The target is a type IV toxin-antitoxin system AbiEi family antitoxin domain-containing protein from a Verrucomicrobiota bacterium, possibly a single domain of it: MTLLKKSALKNQTRLFTVASSQGGYFTAKQAENAGFIRTNHAYHVRVGNWERQHPGIFRLAYYPFPSRSDLILWSLWSRDHNDVPRGIYSHQSALSIYDLSNLMPSKLHMTVPWKFRKGSKIPPVLRLHFSDLQPSEIEERDGYQVTRPMKTILDLIEAKEISNGQVSQALHEARTRGLVTEKEIQKNHIQLAPFLF

The starting binder is a nanobody (VHH), numbered sequentially along its chain: QVQLVESGGGLAKPGGSLRLSCVATGTFIKILVMGWYRQAPGKDRELVAEITRGGTTTYADSVKGRFTISRDDAKNAVYLQMSDLKSEDTAVYYCNIHLVLEEDGPLYNKDYWGQGTRVTVSS

Predicted structure:
């Protein structure tokens, strides 16, 4: 194996390692860090090695799609200048992620920091909420983040985008499954009281 | 489409006070962050103070305790109350507003800047 072929194999291995942790998705910066120079990215798309999913976001061709691969894609869209995802799924989308509702939201609900900035249009699939979330309010998942169940319920109460009955049903289900604790419920009693029946 | 109108600058003596105002006009959905930056001759533009829609304030160390930022969302306005002014406060002060708007269908979040208002502090 020539030195050039050994180098290309190392680049492909590094890219596969990154992509396999993200459902086959990767960013242009991640590809560069793996050794794929920017001027060659269009070539890899053209010859069918990669599939472009959004500007600056690709997938390895033929990589199996995991369930909810859309959550990984739009988390990567929310990356800042350091290539760090800033979007955290919340509200109706967090309910779907936890299986706390039969609602079929028409958009992916994502919370971003107050100072979140993108120069381009907000993708129509996204419903952005603006807030600076505390680390204790966030749950890590494979390739994305979501608000923890108690925060999700409190967000829905504040936003008033779903009915009180839907909030109560989600709260009851979360309580029954142990996703929220009695201590958490007591701590938030004032806000939760109208929904506890 | 969005215009920022600044006022309240001028000449002050050391120890004096000024109140800067900035009003956003035009078509937009909501203002997320409002703030004031300043640029003295020969220096880079720097943050003076900012306030989020949620009410969180941030101040530069050089103005803490002397300047107060506030906002009035009903008027789409941000204010900077400057007290105990010093010669090093001399600068052009710029309003900055980060907001959400709809433009030909899609939503955007964009920054807008005022033209600047001069503040001079001299004896």
């Amino acid at each position: 194996m020539t030195l050039l072929k050994k180098s290309a194999l190392k680049n492909q291995t590094r890219l596969f390692t990154v992509a396999s942790s993200q459902g086959g998705y990767f960013t242009a910066k991640q590809a560069e860090n793996a050794g794929f120079i920017r001027t060659n990215h269009a070539y890899h798309v053209r010859v069918g090695n990669w599939e472009r999913q959004h500007p600056g976001i690709f997938r390895l061709a033929y990589y199996p799609f995991p369930s909810r691969s859309d959550l990984i894609l739009w988390s990567l869209w929310s990356r800042d200048h350091n290539d760090v995802p800033r979007g955290i799924y919340s509200h109706q989308s967090a309910l779907s992620i936890y299986d706390l509702s039969n609602l079929m939201p028409s958009k992916l609900h994502m919370t971003v920091p107050w100072k979140f900035r993108k120069g381009s249009k907000i993708p129509p699939v996204l419903r952005l909420h603006f807030s600076d979330l505390q680390p204790s309010e966030i749950e890590e998942r494979d390739g994305y983040q979501v608000t923890r169940p108690m925060k999700t319920i409190l967000d829905l109460i504040e936003a008033k985008e779903i009915s009180n009955g839907q909030v109560s049903q989600a709260l009851h289900e979360a309580r029954t499954r142990g996703l929220v604790t009695e201590k958490e419920i007591q701590k938030n009693h004032i806000q939760l009281a109208p929904f506890l029946f | 489409q969005v215009q920022l109108v600044e006022s309240g600058g001028g000449l002050a003596k050391p120890g004096g006070s000024l109140r800067l105002s900035c009003v956003a006009t035009g078509t937009f959905i909501k203002i997320l962050v409002m703030g004031w930056y300043r640029q003295a001759p020969g220096k880079d533009r720097e943050l003076v103070a900012e306030i989020t829609r949620g009410g969180t304030t941030t101040y530069a160390d050089s103005v803490k305790g002397r300047f107060t930022i506030s906002r009035d969302d009903a008027k789409n306005a941000v204010y900077l109350q400057m007290s105990d002014l010093k010669s090093e406060d001399t600068a052009v002060y710029y309003c900055n507003i980060h907001l959400v708007l709809e433009e030909d269908g899609p939503l955007y979040n964009k920054d807008y800047w005022g033209q600047g208002t001069r503040v001079t502090v001299s004896s």

The site comprises the target's loop residues W114 to K118, S120 to I122 and D132, with strand residues L128 and F130. It offers aromatic and aliphatic surfaces alongside several positive charges. All structures and effects on binding described here come from computation, not experiment.

## Mutant 1: L32F

L32F is predicted to weaken binding greatly. The binder's L32, in CDR1, lies against the target's W114 and F130, and with phenylalanine there the complex cannot be modelled reliably. The rigid ring may fit poorly between these aromatic neighbours.

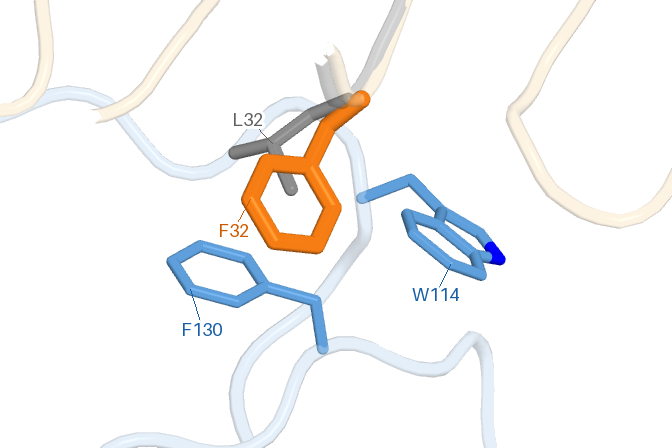
L32F laid onto the earlier pose near W114 and F130, with the old side chain gray, the new one orange and target residues blue. The close-ups each come from a single predicted structure, whose polar contacts are dashed; the discussion ignores those that don't recur across predictions.

## Mutant 2: L32A+N96D

L32A+N96D is likely a major setback. Alanine shortens the side chain facing the target's W114 and F130, while aspartate adds charge at a CDR3 position that only grazed the target's R117. No dependable binding geometry emerges, and the two edits cannot be judged separately.

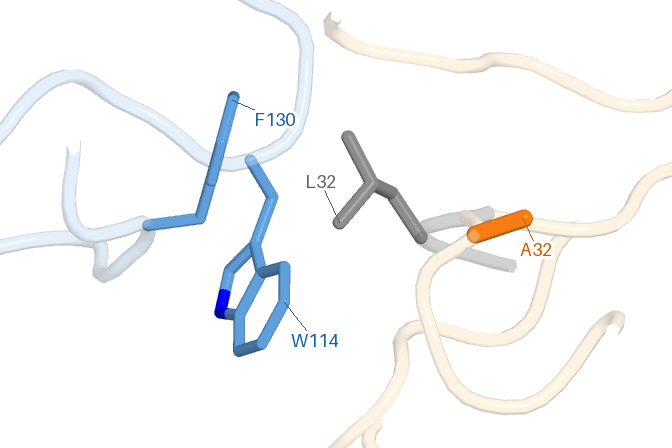
L32A laid onto the earlier pose beside W114 and F130.

## Mutant 3: L107F

Modelled engagement of the target falls sharply with L107F. The binder's L107, in CDR3, rests against the target's I122, and their backbones share a hydrogen bond. Phenylalanine could in principle keep both interactions, so these contacts do not explain why the mutant's placement becomes uncertain.

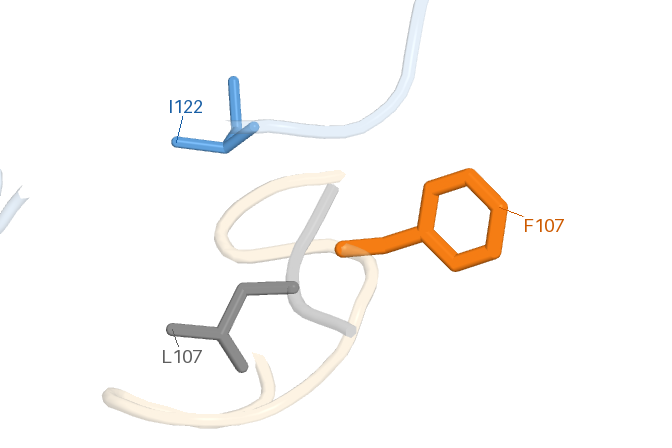
L107F with the target's I122.

## Mutant 4: R53G

R53G gives a large predicted affinity gain. The CDR2 arginine lay against the target's W114, which glycine hardly reaches. New contacts appear elsewhere: the binder's K30 meets W114, its V33 meets the target's K115, and its H98 hydrogen-bonds to the target's R117. Removing a long, positive side chain may let the binder settle better against this basic loop. This mutant becomes the working design.

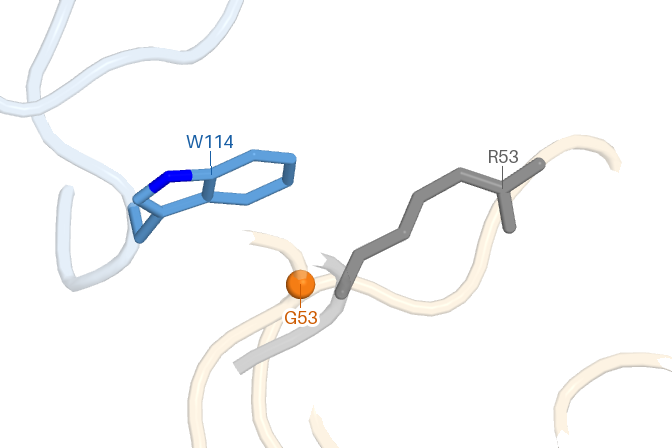
R53G beside the target's W114.

## Mutant 5: T52S+D111S

Against the working design, T52S+D111S loses heavily on predicted affinity. Serine removes a methyl group from T52, which touched the target's W114, and the charge from D111, which formed a salt bridge with the target's R117. Either loss could matter, but the resulting model is too uncertain to say which.

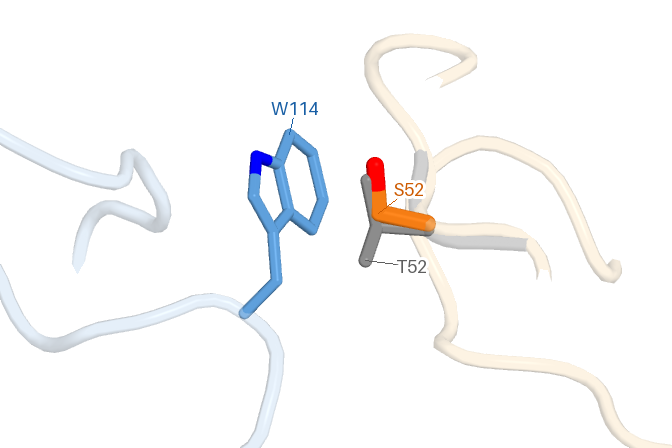
T52S laid onto the earlier pose next to W114.

## Mutant 6: L32M

L32M is expected to weaken binding severely, and it yields no trustworthy pose. Methionine is hydrophobic like leucine but longer and unbranched. Hydrophobicity alone therefore seems insufficient beside the target's W114 and F130, where shape may also count.

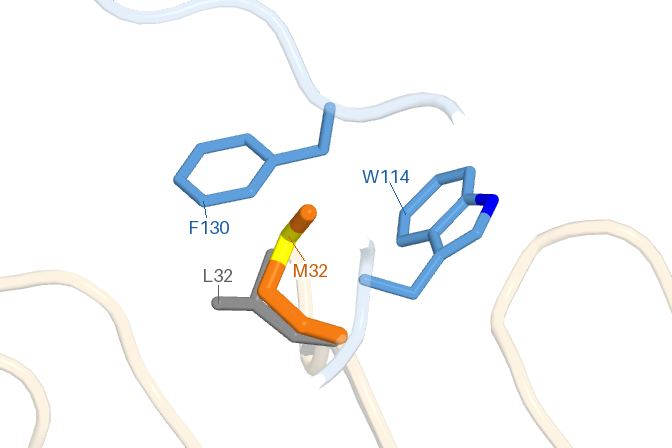
L32M laid onto the earlier pose near W114 and F130.

## Mutant 7: Y108F

Y108F is likely a wash. Phenylalanine at this CDR3 position covers the target's S120 and K121 just as tyrosine does, suggesting that the hydroxyl contributes little. The working design keeps Y108.

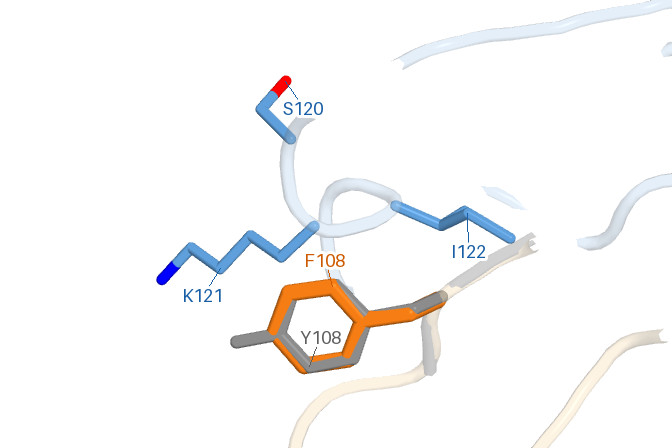
Y108F with the target's S120, K121 and I122.

## Mutant 8: G54T

Predicted engagement drops steeply with G54T. Both glycine and threonine merely brush the target's W114 from CDR2, but other contacts vanish: the binder's K30 leaves W114, V33 leaves the target's K115, and V100 leaves its F130. A β-branched residue may distort this turn and shift the binder.

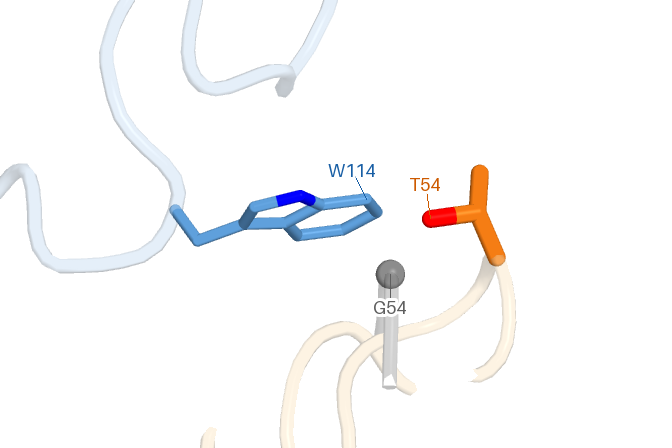
G54T near the target's W114.

## Mutant 9: Y108M

Y108M brings a predicted affinity loss. Methionine still reaches the target's K121 but gives up S120. Since phenylalanine keeps both, a flat ring appears to cover this stretch better than a flexible chain.

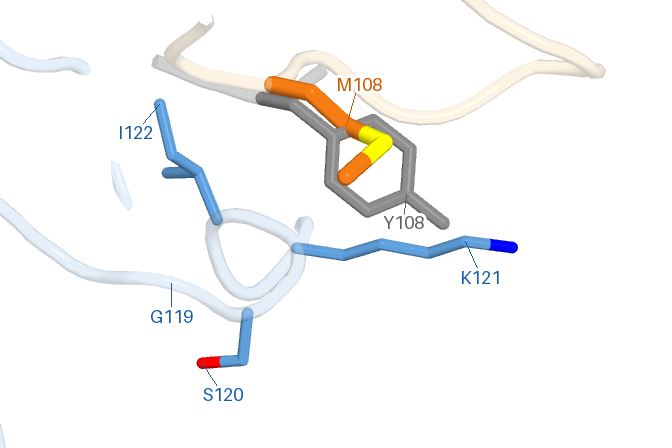
Y108M with the target's G119, S120, K121 and I122.

## Mutant 10: K30I+P106G

K30I+P106G beats the working design on predicted affinity. In CDR1, lysine touched only the target's W114, whereas isoleucine also reaches F130, a plausible match of nonpolar surfaces. In CDR3, glycine gives up most of proline's contact with the target's K121. The binder's V100 also leaves F130, and its N109 loses a hydrogen bond to the target's F116 backbone. Neither edit can be credited alone, and both are carried forward.

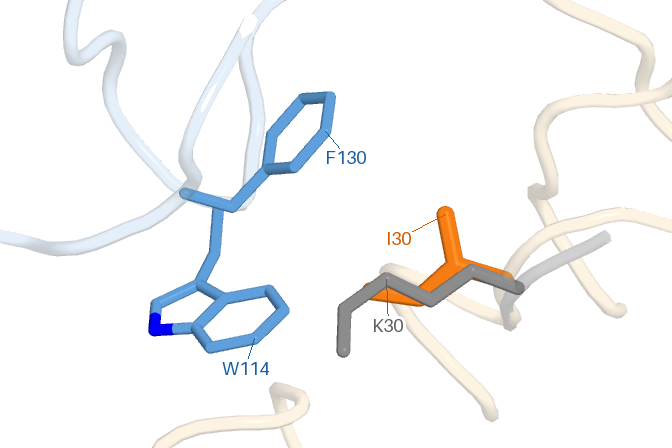
K30I beside the target's W114 and F130.

## Mutant 11: G105R

G105R leaves predicted binding about as it is. The CDR3 glycine has no persistent contact with the target, and arginine only skims its K121. The position seems peripheral, and the edit is not kept.

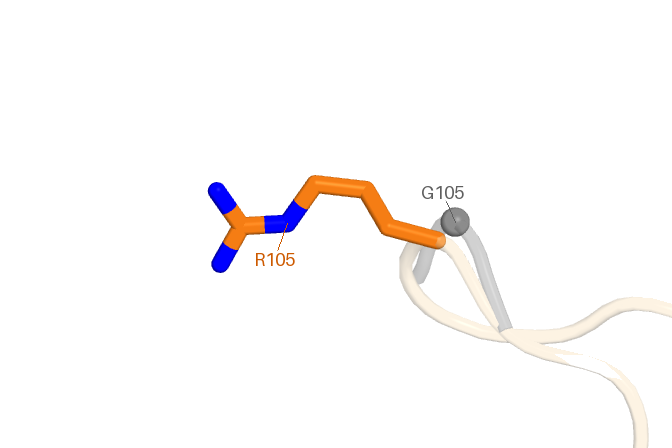
G105R, with no target residue close enough to be drawn.

## Mutant 12: N109F

N109F is likely an improvement. The CDR3 asparagine had been hydrogen-bonding to the backbone of the target's K118. Phenylalanine instead nestles among the target's F116, R117, K118, I122, L128 and F130, apparently filling a largely nonpolar hollow. The binder's H98 loses its hydrogen bond to R117, but H98 and E50 now press against the target's K115, and V33 against its W114. F109 joins the working design.

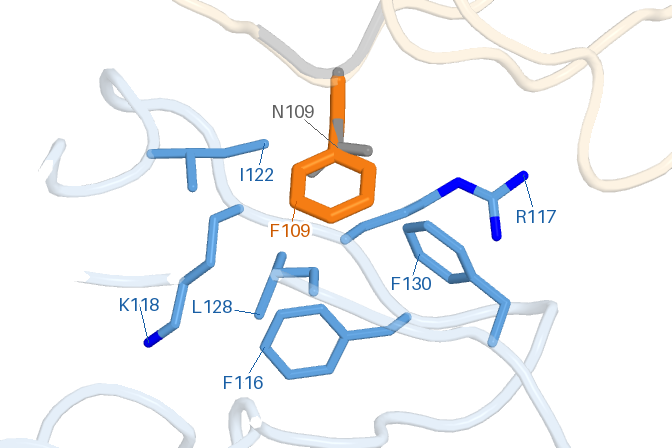
N109F among the target's F116, R117, K118, I122, L128 and F130.

## Mutant 13: G53R+G54D

Modelled engagement persists roughly unchanged with G53R+G54D. Both positions now lie against the target's W114, and the aspartate hydrogen-bonds to it, but the binder's I30 leaves the target's F130 and V33 leaves its K115. The aspartate may offset the restored arginine's charge, although other residues have also changed since mutant 4. Glycine is evidently not obligatory at either position, but the working design keeps both.

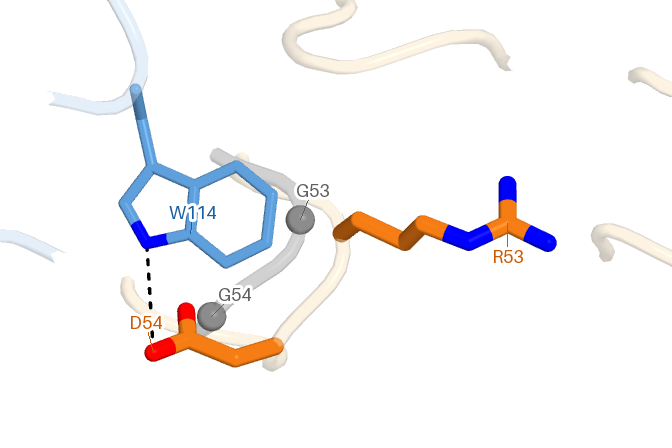
G53R and G54D beside the target's W114.

## Mutant 14: L32T+H98M

L32T+H98M gives approximate parity in predicted affinity. Threonine, compact and branched, preserves leucine's contacts with the target's W114 and F130. Methionine keeps the target's R117 but loses histidine's contact with K115 and its hydrogen bond to the F116 backbone. Neighbouring contacts rearrange, with the binder's T52 reaching K115 and V100 regaining F130, perhaps in compensation. Neither edit is retained.

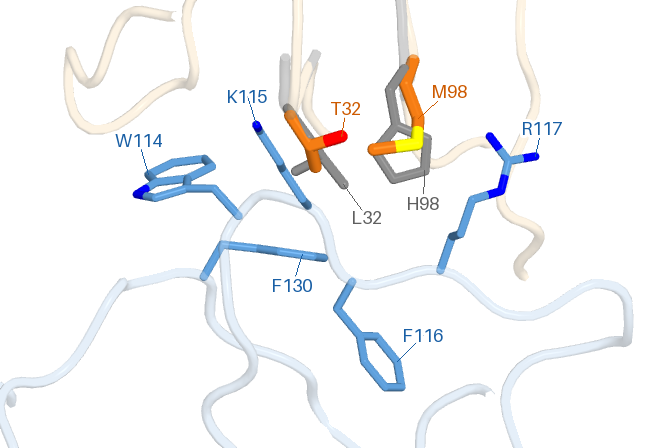
L32T and H98M with the target's W114, K115, F116, R117 and F130.

## Mutant 15: L32E+T52G

L32E+T52G falls far behind the working design on predicted affinity. Glutamate keeps the target's F130 but loses W114, and glycine surrenders most of threonine's contact with that tryptophan. The binder's V33 also leaves W114, while H98 loses the target's K115 and its bond to the F116 backbone. Uncovering W114 and placing charge against an aromatic surface are both plausible causes.

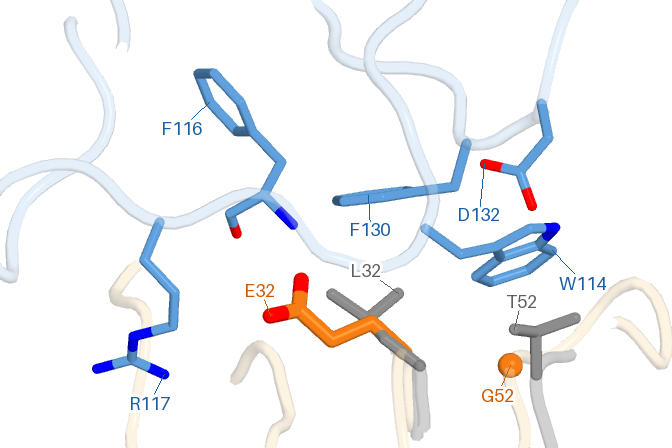
L32E and T52G with the target's W114, F116, R117, F130 and D132.

## Mutant 16: L107Y

L107Y has little effect on predicted binding and is not adopted. Tyrosine keeps both the backbone hydrogen bond and the side-chain contact with the target's I122. An aromatic ring can thus fit here. The contrast with L107F may reflect the hydroxyl or the edits accumulated since, and the contacts do not settle which.

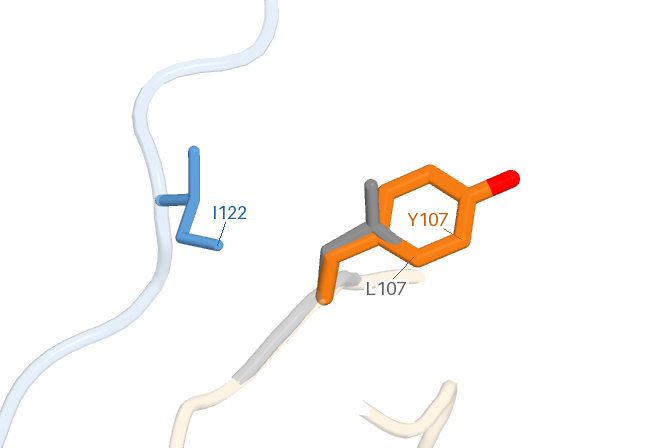
L107Y with the target's I122.

## Mutant 17: H98Q+G106D

H98Q+G106D is likely neutral overall. Glutamine loses histidine's contact with the target's K115 and its bond to the F116 backbone, and scarcely reaches R117. Aspartate gains a salt bridge with the target's K121, while the binder's Y108 slips off S120. Gains and losses may cancel, and the working design stands.

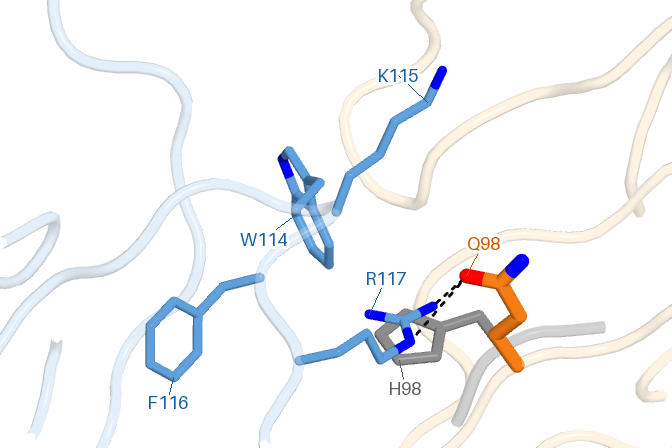
H98Q with the target's W114, K115, F116 and R117.

## The final design

The best design carries K30I+R53G+P106G+N109F. Its interface is modelled with confidence, and it is predicted to bind far better than the starting nanobody.

Final sequence: QVQLVESGGGLAKPGGSLRLSCVATGTFIIILVMGWYRQAPGKDRELVAEITGGGTTTYADSVKGRFTISRDDAKNAVYLQMSDLKSEDTAVYYCNIHLVLEEDGGLYFKDYWGQGTRVTVSS

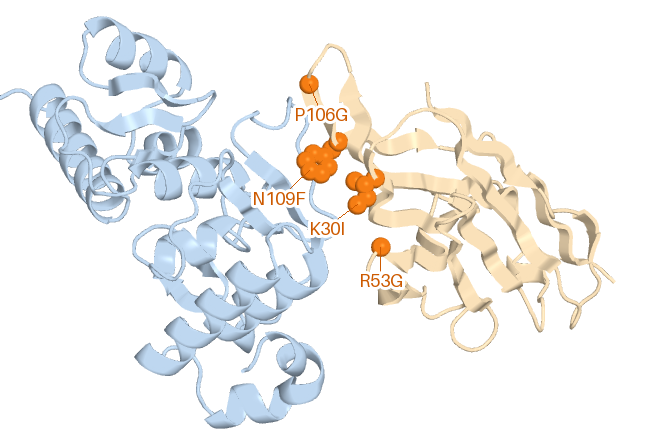
The final complex, with the target pale blue, the binder pale orange and side chains that differ from the start shown as orange spheres.

## What the target asks of a binder

The predictions favor compact, uncharged side chains over the target's W114 and F130, supplied by the binder's I30, L32, V33 and T52. They also favor phenylalanine at binder position 109, in the hollow lined by the target's F116, I122, L128 and F130. Binder position 108 prefers an aromatic ring against the target's S120 and K121, while leucine or tyrosine at 107 maintains the backbone pairing with its I122.

The binder's acidic E50 and D111 form salt bridges with the target's K115 and R117, though neither was tested alone. Its H98 bonds to the target's F116 backbone but appears replaceable in some combinations. Glycines at binder positions 53 and 54 suit the turn beside W114, with the R53 and D54 pair about equal.

The predictions argue against phenylalanine or methionine at binder position 32, threonine at 54, methionine at 108, and arginine at 53 beside G54. Phenylalanine at 107 also fares badly in the starting design. Paired edits that shrink L32, T52 or D111 to alanine, glycine or serine are likewise disfavored, although their individual costs remain unresolved.